The target is a STAS/SEC14 domain-containing protein from Aliiglaciecola.

Target sequence: MSYRITVKDNLLHLQYIGYVNGLQVMQVINDPGFLPNLKKVDRAIFDFSNTDEVDLSFEEVKSFGTLGMVESNFIDSLHIIIILSSEAGRARAQHYVDATGTGKWKFDLVLTMQEAMQCFEK

Starting minibinder: EEEEEEEEEEEEEEEEEIIELILMIAIKVLRIVILVKMLKRLKKKPKKVPPDDEESPERDEEIRKLIDLLFKVFRAIKELIIAIKKIQ

Predicted structure:
């Protein structure tokens, strides 16, 4: 149950590790290394590829998306790539994207880091 | 007249600053709502599962961490309110 935030080359990489539930997500949101650094970059990766289980309900994901919608008023345009733990998680991730809803942030859902980097090349 | 315009511009800047701080408070209130929902969910869950010493300590630790986050968010709100009072 952990996560890692790194910032390099105008990119914030948020990596979840092992078991993920709403606690890790709220810890990230309240981490002083997350939102302040997200304001300083144009690109972000929310990386679930190294997780054993993602225990997030659609209700929780909607709540996190609503937070994203409000936070986008303080953060310039972002390109956010979500690396899924598996294809099964696509619907949940899309629900987050839909709840964020603003059009100020661009989202792509991928399965690998290689795909994520290819999205930034476009 | 020139002094009145300068006072009006300064007052408008203070109002914009206060509005921004109020919006920051609203975001923190939303975080509190989410944390409270998560705490309520954890409270319901363990009484239906057979007790396990390892599960009990992990659940108690999650509750502690959520309460710690709540405390941090409330403290952040207090600091924002103080900042608003300083402008006024």
């Amino acid at each position: 149950m952990s996560y890692r935030i790194t910032v390099k080359d105008n990119l914030l990489h948020l990596q979840y590790i092992g078991y993920v539930n709403g606690l890790q997500v709220m810890q990230v949101i309240n981490d002083p290394g997350f939102l302040p650094n997200l304001k300083k970059v144009d690109r972000a990766i929310f990386d679930f590829s190294n997780t054993d289980e993602v225990d997030l309900s659609f209700e929780e994901v909607k709540s996190f998306g609503t937070l994203g919608m409000v936070e986008s008023n303080f953060i310039d345009s972002l390109h956010i790539i979500i690396i899924l733990s598996s294809e099964a998680g696509r619907a949940r991730a899309q629900h987050y994207v839909d709840a964020t809803g603003t059009g100020k942030w661009k989202f792509d859902l991928v399965l690998t880091m290689q795909e994520a980097m290819q999205c930034f090349e476009k | 007249e020139e002094e009145e315009e300068e006072e009006e511009e300064e007052e408008e800047e203070e109002e914009e600053e206060i509005i921004e701080l109020i919006l920051m408070i609203a975001i923190k209130v939303l975080r509190i709502v989410i944390l409270v929902k998560m705490l309520k969910r954890l409270k319901k869950k363990p009484k239906k599962v057979p007790p396990d010493d390892e599960e009990s300590p992990e659940r108690d630790e999650e509750i502690r961490k959520l309460i710690d986050l709540l405390f941090k968010v409330f403290r952040a709100i207090k600091e924002l309110i103080i900042a608003i009072k300083k402008i006024q």

Every structure and binding outcome described here is a computational prediction, and none has been measured.

The first mutant, L66Y, is predicted to be helpful. Leu66, on the binder's second helix, rests against the target's Leu23. Tyrosine keeps that packing and adds a hydrogen bond to the backbone of the same residue, which may account for the gain. This mutant becomes the baseline.

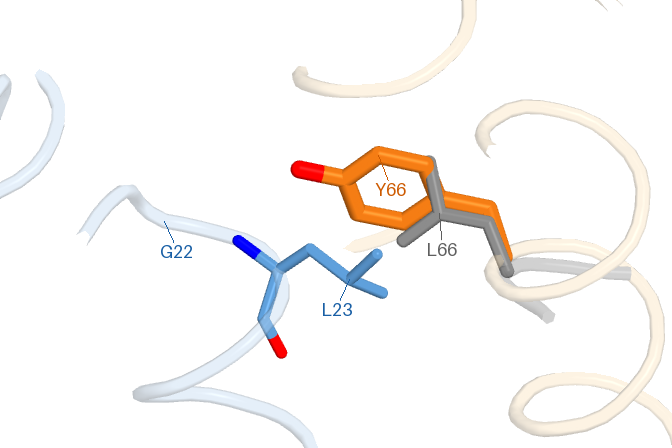
L66Y beside the target's Gly22 and Leu23, with the old side chain in gray, the new one in orange and target residues in blue. Only one of the repeated predictions is pictured each time, with dashes for its possible hydrogen bonds; some don't hold up in repeat predictions, and the text doesn't count them.

M38V, on the first helix, is computed to be strongly unfavorable. The binder's Met38 reaches across the target's Gly22, Met26, Glu60 and Phe64. Valine touches Gly22, Leu23 and Glu60 but loses Met26 and Phe64, so a short, branched side chain probably cannot fill this site. Met38 stays.

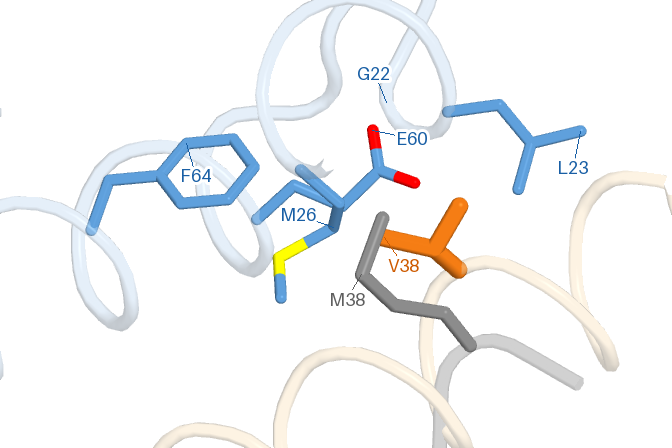
M38V with the target's Gly22, Leu23, Met26, Glu60 and Phe64.

R31P is predicted to be harmful and is dropped. Arg31, in the first helix, lies against the target's Ile29, hydrogen bonds to Asn30 and forms a salt bridge with Glu71. Proline trades all of that for contact with the target's Leu67, and having no backbone NH, it may also strain the helix.

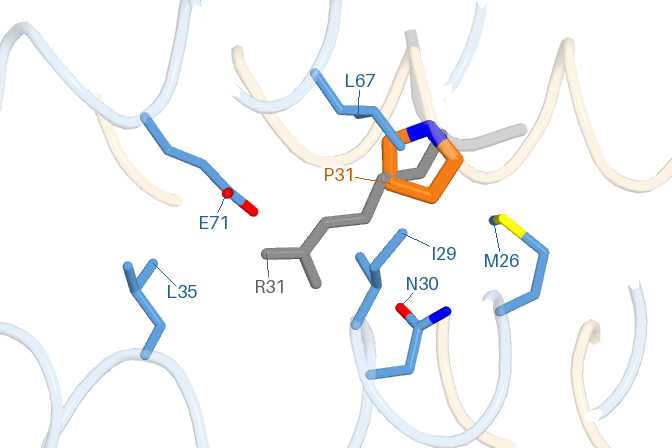
R31P with the target's Met26, Ile29, Asn30, Leu35, Leu67 and Glu71.

With E62Y, the predicted effect is severely damaging. Glu62, on the second helix, hydrogen bonds to the target's loop residue Asn21 and touches its Leu23. The mutant cannot be placed on the target with confidence, so we can only suspect that a bulky ring fits this polar contact poorly. Glu62 is kept.

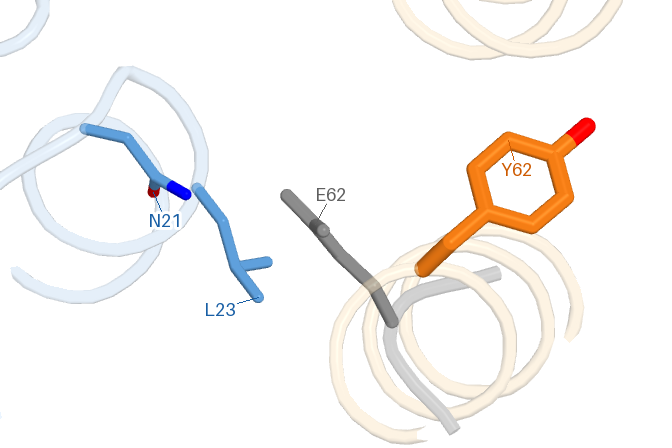
E62Y laid onto the earlier design's pose, near the target's Asn21 and Leu23.

M38L is predicted to be harmless, though it brings no gain and is not adopted. Leucine lets go of the target's Met26 but still meets Gly22, Glu60 and, unlike valine, Phe64. This suggests that position 38 needs enough hydrophobic reach to get to Phe64.

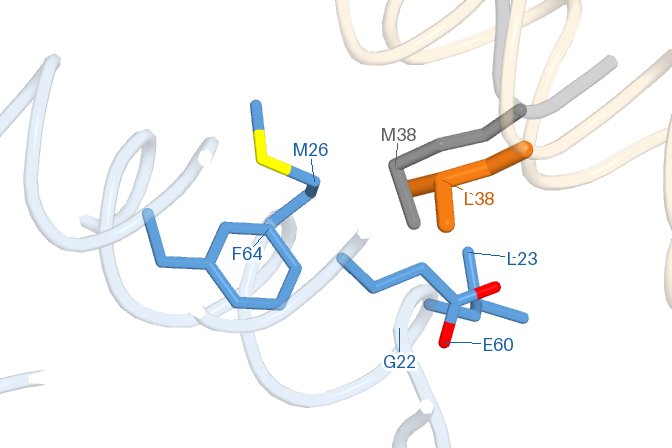
M38L with the target's Gly22, Leu23, Met26, Glu60 and Phe64.

L69G is computed to be highly unfavorable. Leu69, on the second helix, sits against the target's Met26, Gln27 and Asn30, and without it no reliable binding pose emerges. Glycine removes the side chain and tends to loosen helices, and either effect could be responsible. Leucine remains.

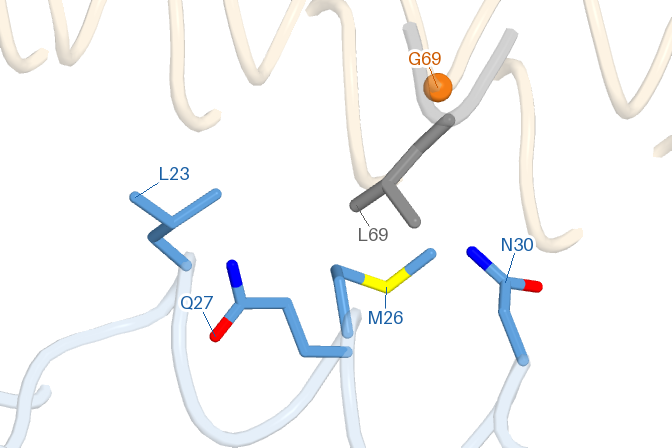
L69G with the target's Leu23, Met26, Gln27 and Asn30.

R41H is predicted to be tolerated, leaving the baseline as it is. In the starting design, Arg41 of the first helix pairs with the target's Glu59 and Glu60, but in this baseline it makes no persistent contact. Neither does histidine, so there seems to be little to lose.

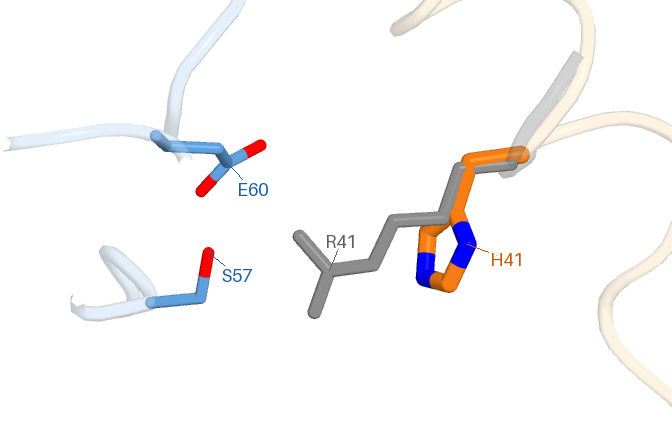
R41H near the target's Ser57 and Glu60.

L69M is predicted to be damaging and is set aside. Methionine keeps the target's Met26 and Gln27 but no longer touches Asn30. It is hydrophobic and close to leucine in size, so the cost may come from its different shape and greater flexibility.

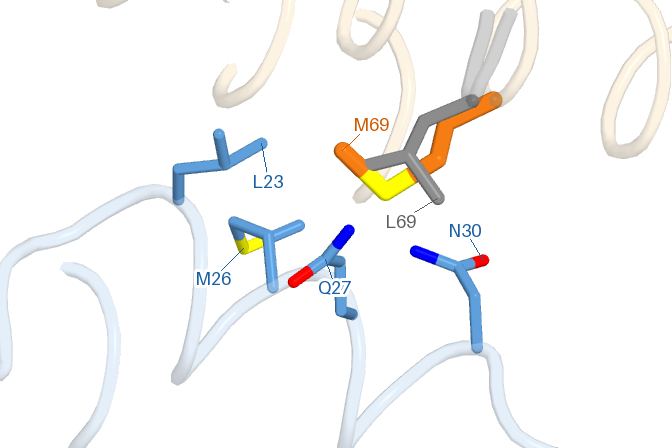
L69M with the target's Leu23, Met26, Gln27 and Asn30.

The double mutant A26K/R31E, both in the first helix, is computed to be favorable and becomes the baseline. Binder position 26 has no stable target contact as alanine or as lysine. Glu31 gives up the salt bridge to the target's Glu71, keeps Ile29 and the hydrogen bond to Asn30, and adds packing on Met26 and Leu67. Nearby, the binder's Glu20, Leu23 and Met24 pick up the target's Phe74, Asn73 and Leu35, respectively. The salt bridge appears dispensable, but neither mutation can be credited alone.

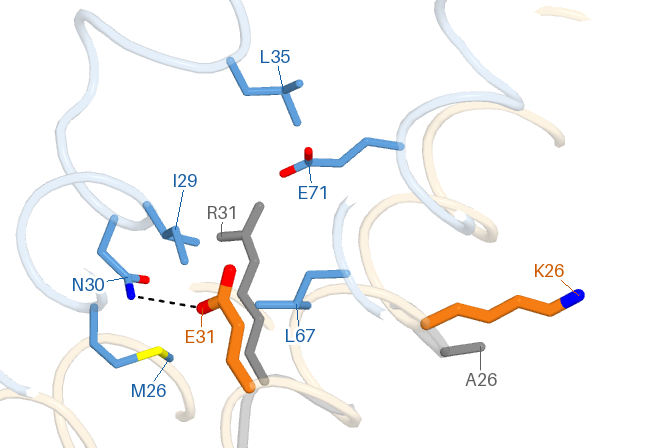
R31E and A26K with the target's Met26, Ile29, Asn30, Leu35, Leu67 and Glu71.

For E20Q, the prediction is neutral, and the baseline stands. Glu20, on the first helix, forms a salt bridge with the target's Lys39 and leans on Phe74. Glutamine retains only the packing, so this charge pair probably contributes little.

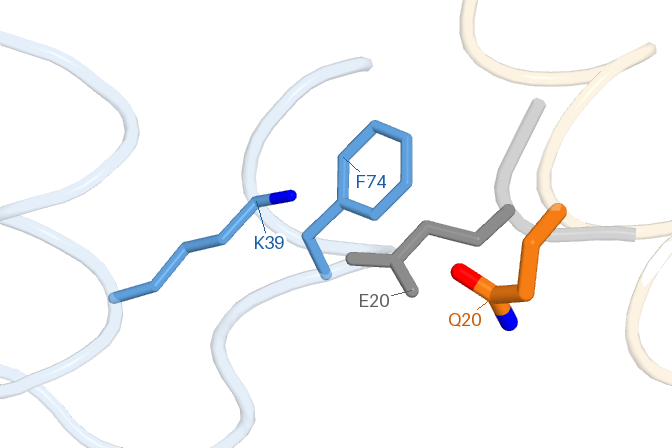
E20Q with the target's Lys39 and Phe74.

I27A/L69M is predicted to be harmless but no better, and is not carried forward. Ile27, on the first helix, covers the target's Val70, Glu71 and Phe74, whereas alanine reaches only Phe74. Met69 keeps the target's Met26 and Gln27 and adds Leu23. Since L69M alone was unfavorable on the earlier baseline, its effect may depend on its surroundings. The contacts do not explain why trimming Ile27 carries no net cost.

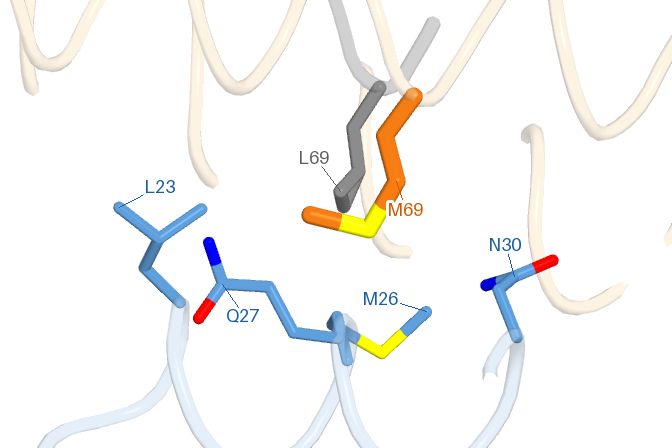
The L69M mutation with the target's Leu23, Met26, Gln27 and Asn30.

V73N is computed to be neutral, so valine stays. Val73, on the second helix, only grazes the target's Asn30. Asparagine makes a hydrogen bond to it, but the binder's Lys28 loses its own bond to that residue, and the exchange may simply cancel out.

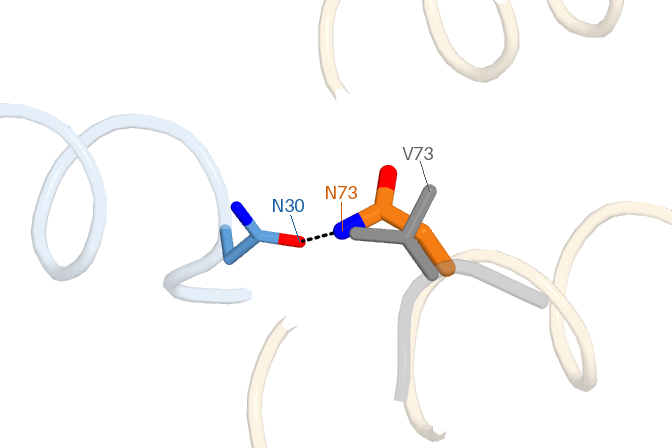
V73N beside the target's Asn30.

L69H is predicted to be harmful and is discarded. Histidine holds the target's Met26 and swaps Gln27 for Asn30. The first helix also rearranges its contacts: the binder's Glu31 and Ile34 lose the target's Leu67 and Met38 loses Met26, although Ile27 gains Leu67 and Ile34 gains Phe64. A flat, polar ring seems a poor substitute for leucine.

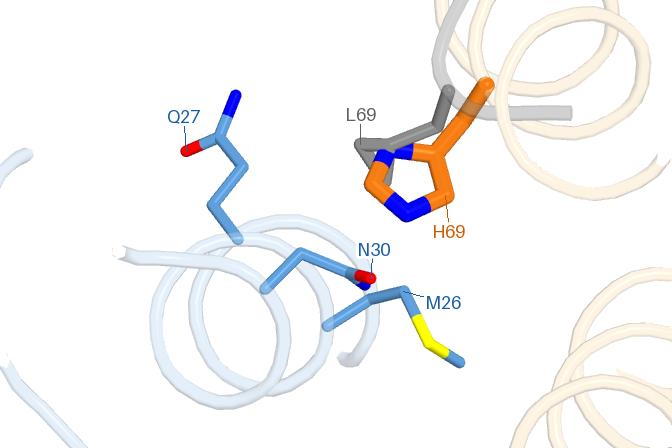
L69H with the target's Met26, Gln27 and Asn30.

L23I, on the binder's first helix, is predicted to be tolerated, with no advantage that would change the baseline. Both side chains lie on the target's Asn73 and Phe74, so this spot apparently accepts either aliphatic shape.

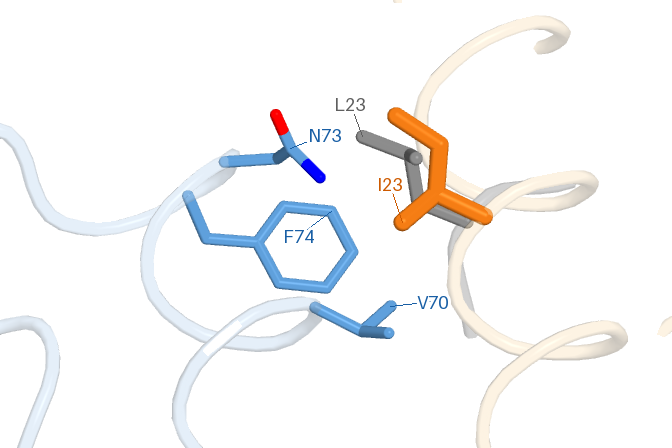
The binder's L23I with the target's Val70, Asn73 and Phe74.

M38E is computed to be unfavorable, and methionine is retained. Glutamate loses the target's Gly22, Met26 and Phe64 and places a negative charge next to Glu60. Repulsion and lost hydrophobic packing probably both contribute. As with valine, the binder's Ile34 picks up Phe64, but that does not rescue the mutant.

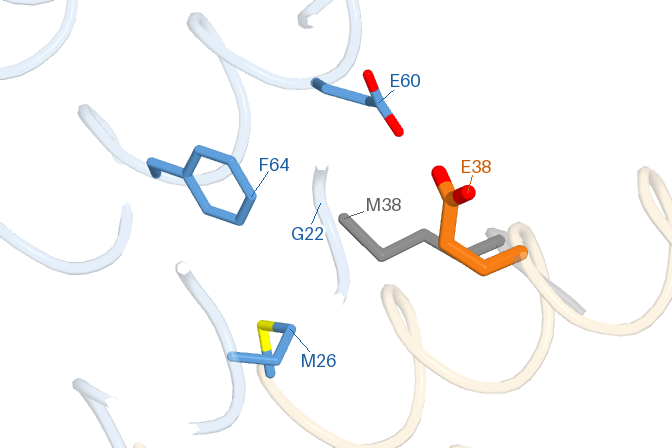
M38E with the target's Gly22, Met26, Glu60 and Phe64.

E31D is predicted to be harmless, and Glu31 remains in the baseline. The shorter aspartate no longer reaches the target's Ile29 or Leu67, yet it keeps Met26 and the hydrogen bond to Asn30. The extra packing from glutamate therefore seems to matter little.

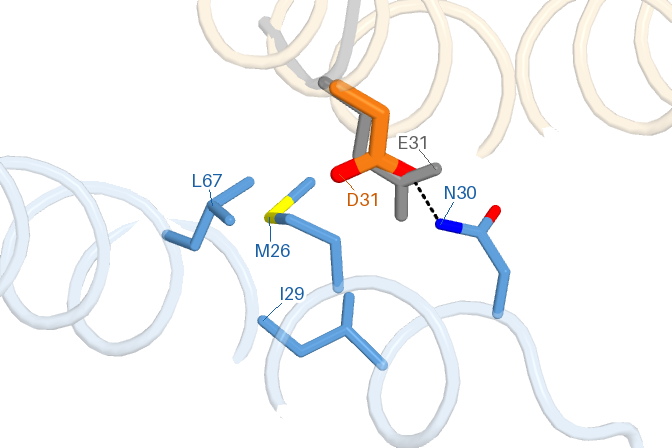
E31D with the target's Met26, Ile29, Asn30 and Leu67.

E31S is predicted to be advantageous and gives a new baseline. Serine sheds the packing on the target's Met26, Ile29 and Leu67, keeping only the hydrogen bond to Asn30. Elsewhere, the binder's Val73 settles against Asn30, while Tyr66 loses its backbone hydrogen bond to the target. A small, neutral side chain may satisfy Asn30 without bringing a negative charge near the target's Glu71. Of the residues tried at position 31, only proline lacks the bond to Asn30.

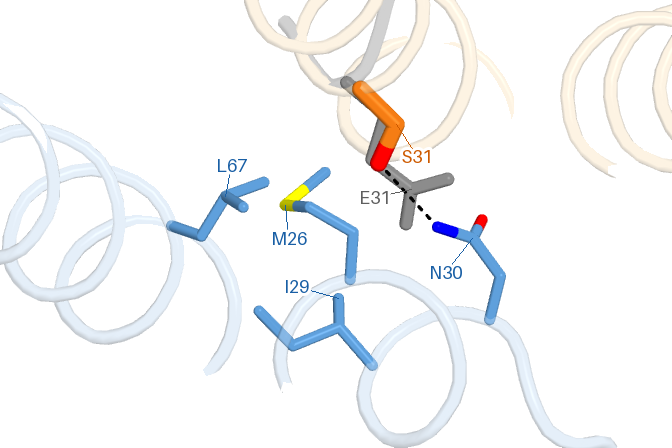
E31S with the target's Met26, Ile29, Asn30 and Leu67.

The reversion Y66L is computed to be neutral, so tyrosine is kept. In this baseline, both residues simply rest on the target's Leu23. That fits the idea that tyrosine's earlier advantage came from the hydrogen bond it has since lost.

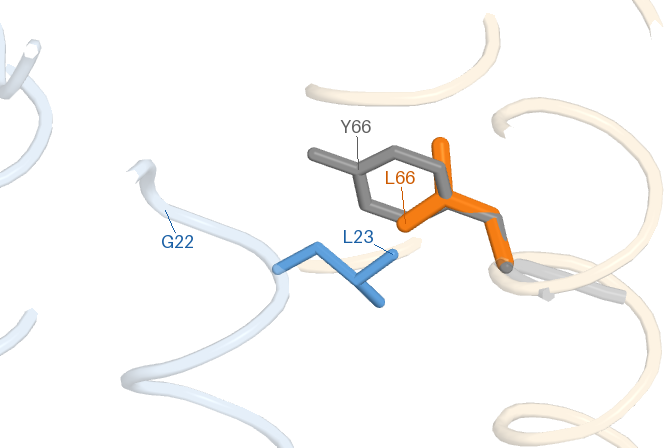
Y66L with the target's Gly22 and Leu23.

The best design carries A26K/R31S/L66Y relative to the start. It is predicted to bind far better than the starting design, and its interface is modelled with confidence.

Final minibinder: EEEEEEEEEEEEEEEEEIIELILMIKIKVLSIVILVKMLKRLKKKPKKVPPDDEESPERDEEIRKYIDLLFKVFRAIKELIIAIKKIQ

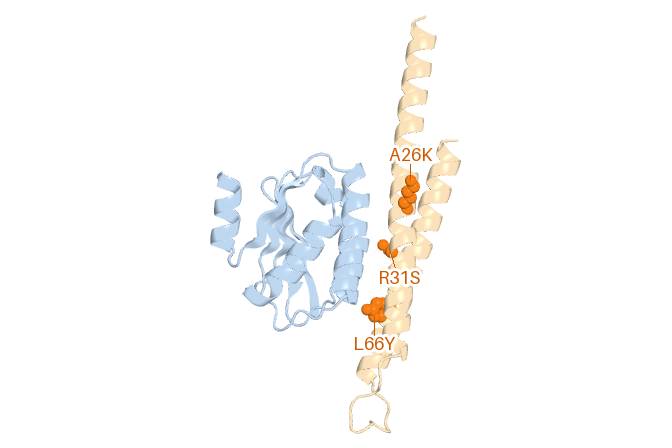
The final complex, with the target in pale blue, the binder in pale orange and the side chains that differ from the start as orange spheres.

For this target, the predictions favor hydrophobic side chains on the binder's two helices, laid against a largely helical surface. Binder position 38 does best with methionine or leucine reaching the target's Gly22 and Phe64, and position 69 with leucine against Met26 and Gln27. The binder's Leu23, Met24 and Ile27 gather around the target's Phe74, with some latitude at 23 and possibly at 27. Binder residues Leu30, Ile34 and Leu35 cover the target's Thr66, Leu67 and Met26, though they were never varied. At position 66, tyrosine or leucine serves to cover the target's Leu23.

Among polar contacts, the predictions favor a small, neutral hydrogen-bonding residue at binder position 31, facing the target's Asn30, and keeping glutamate at 62, facing Asn21. Salt bridges from binder positions 20, 31 and 41 appear to add little. The computed outcomes argue against valine or glutamate at 38, proline at 31, tyrosine at 62, and glycine or histidine at 69, where even methionine is a risk.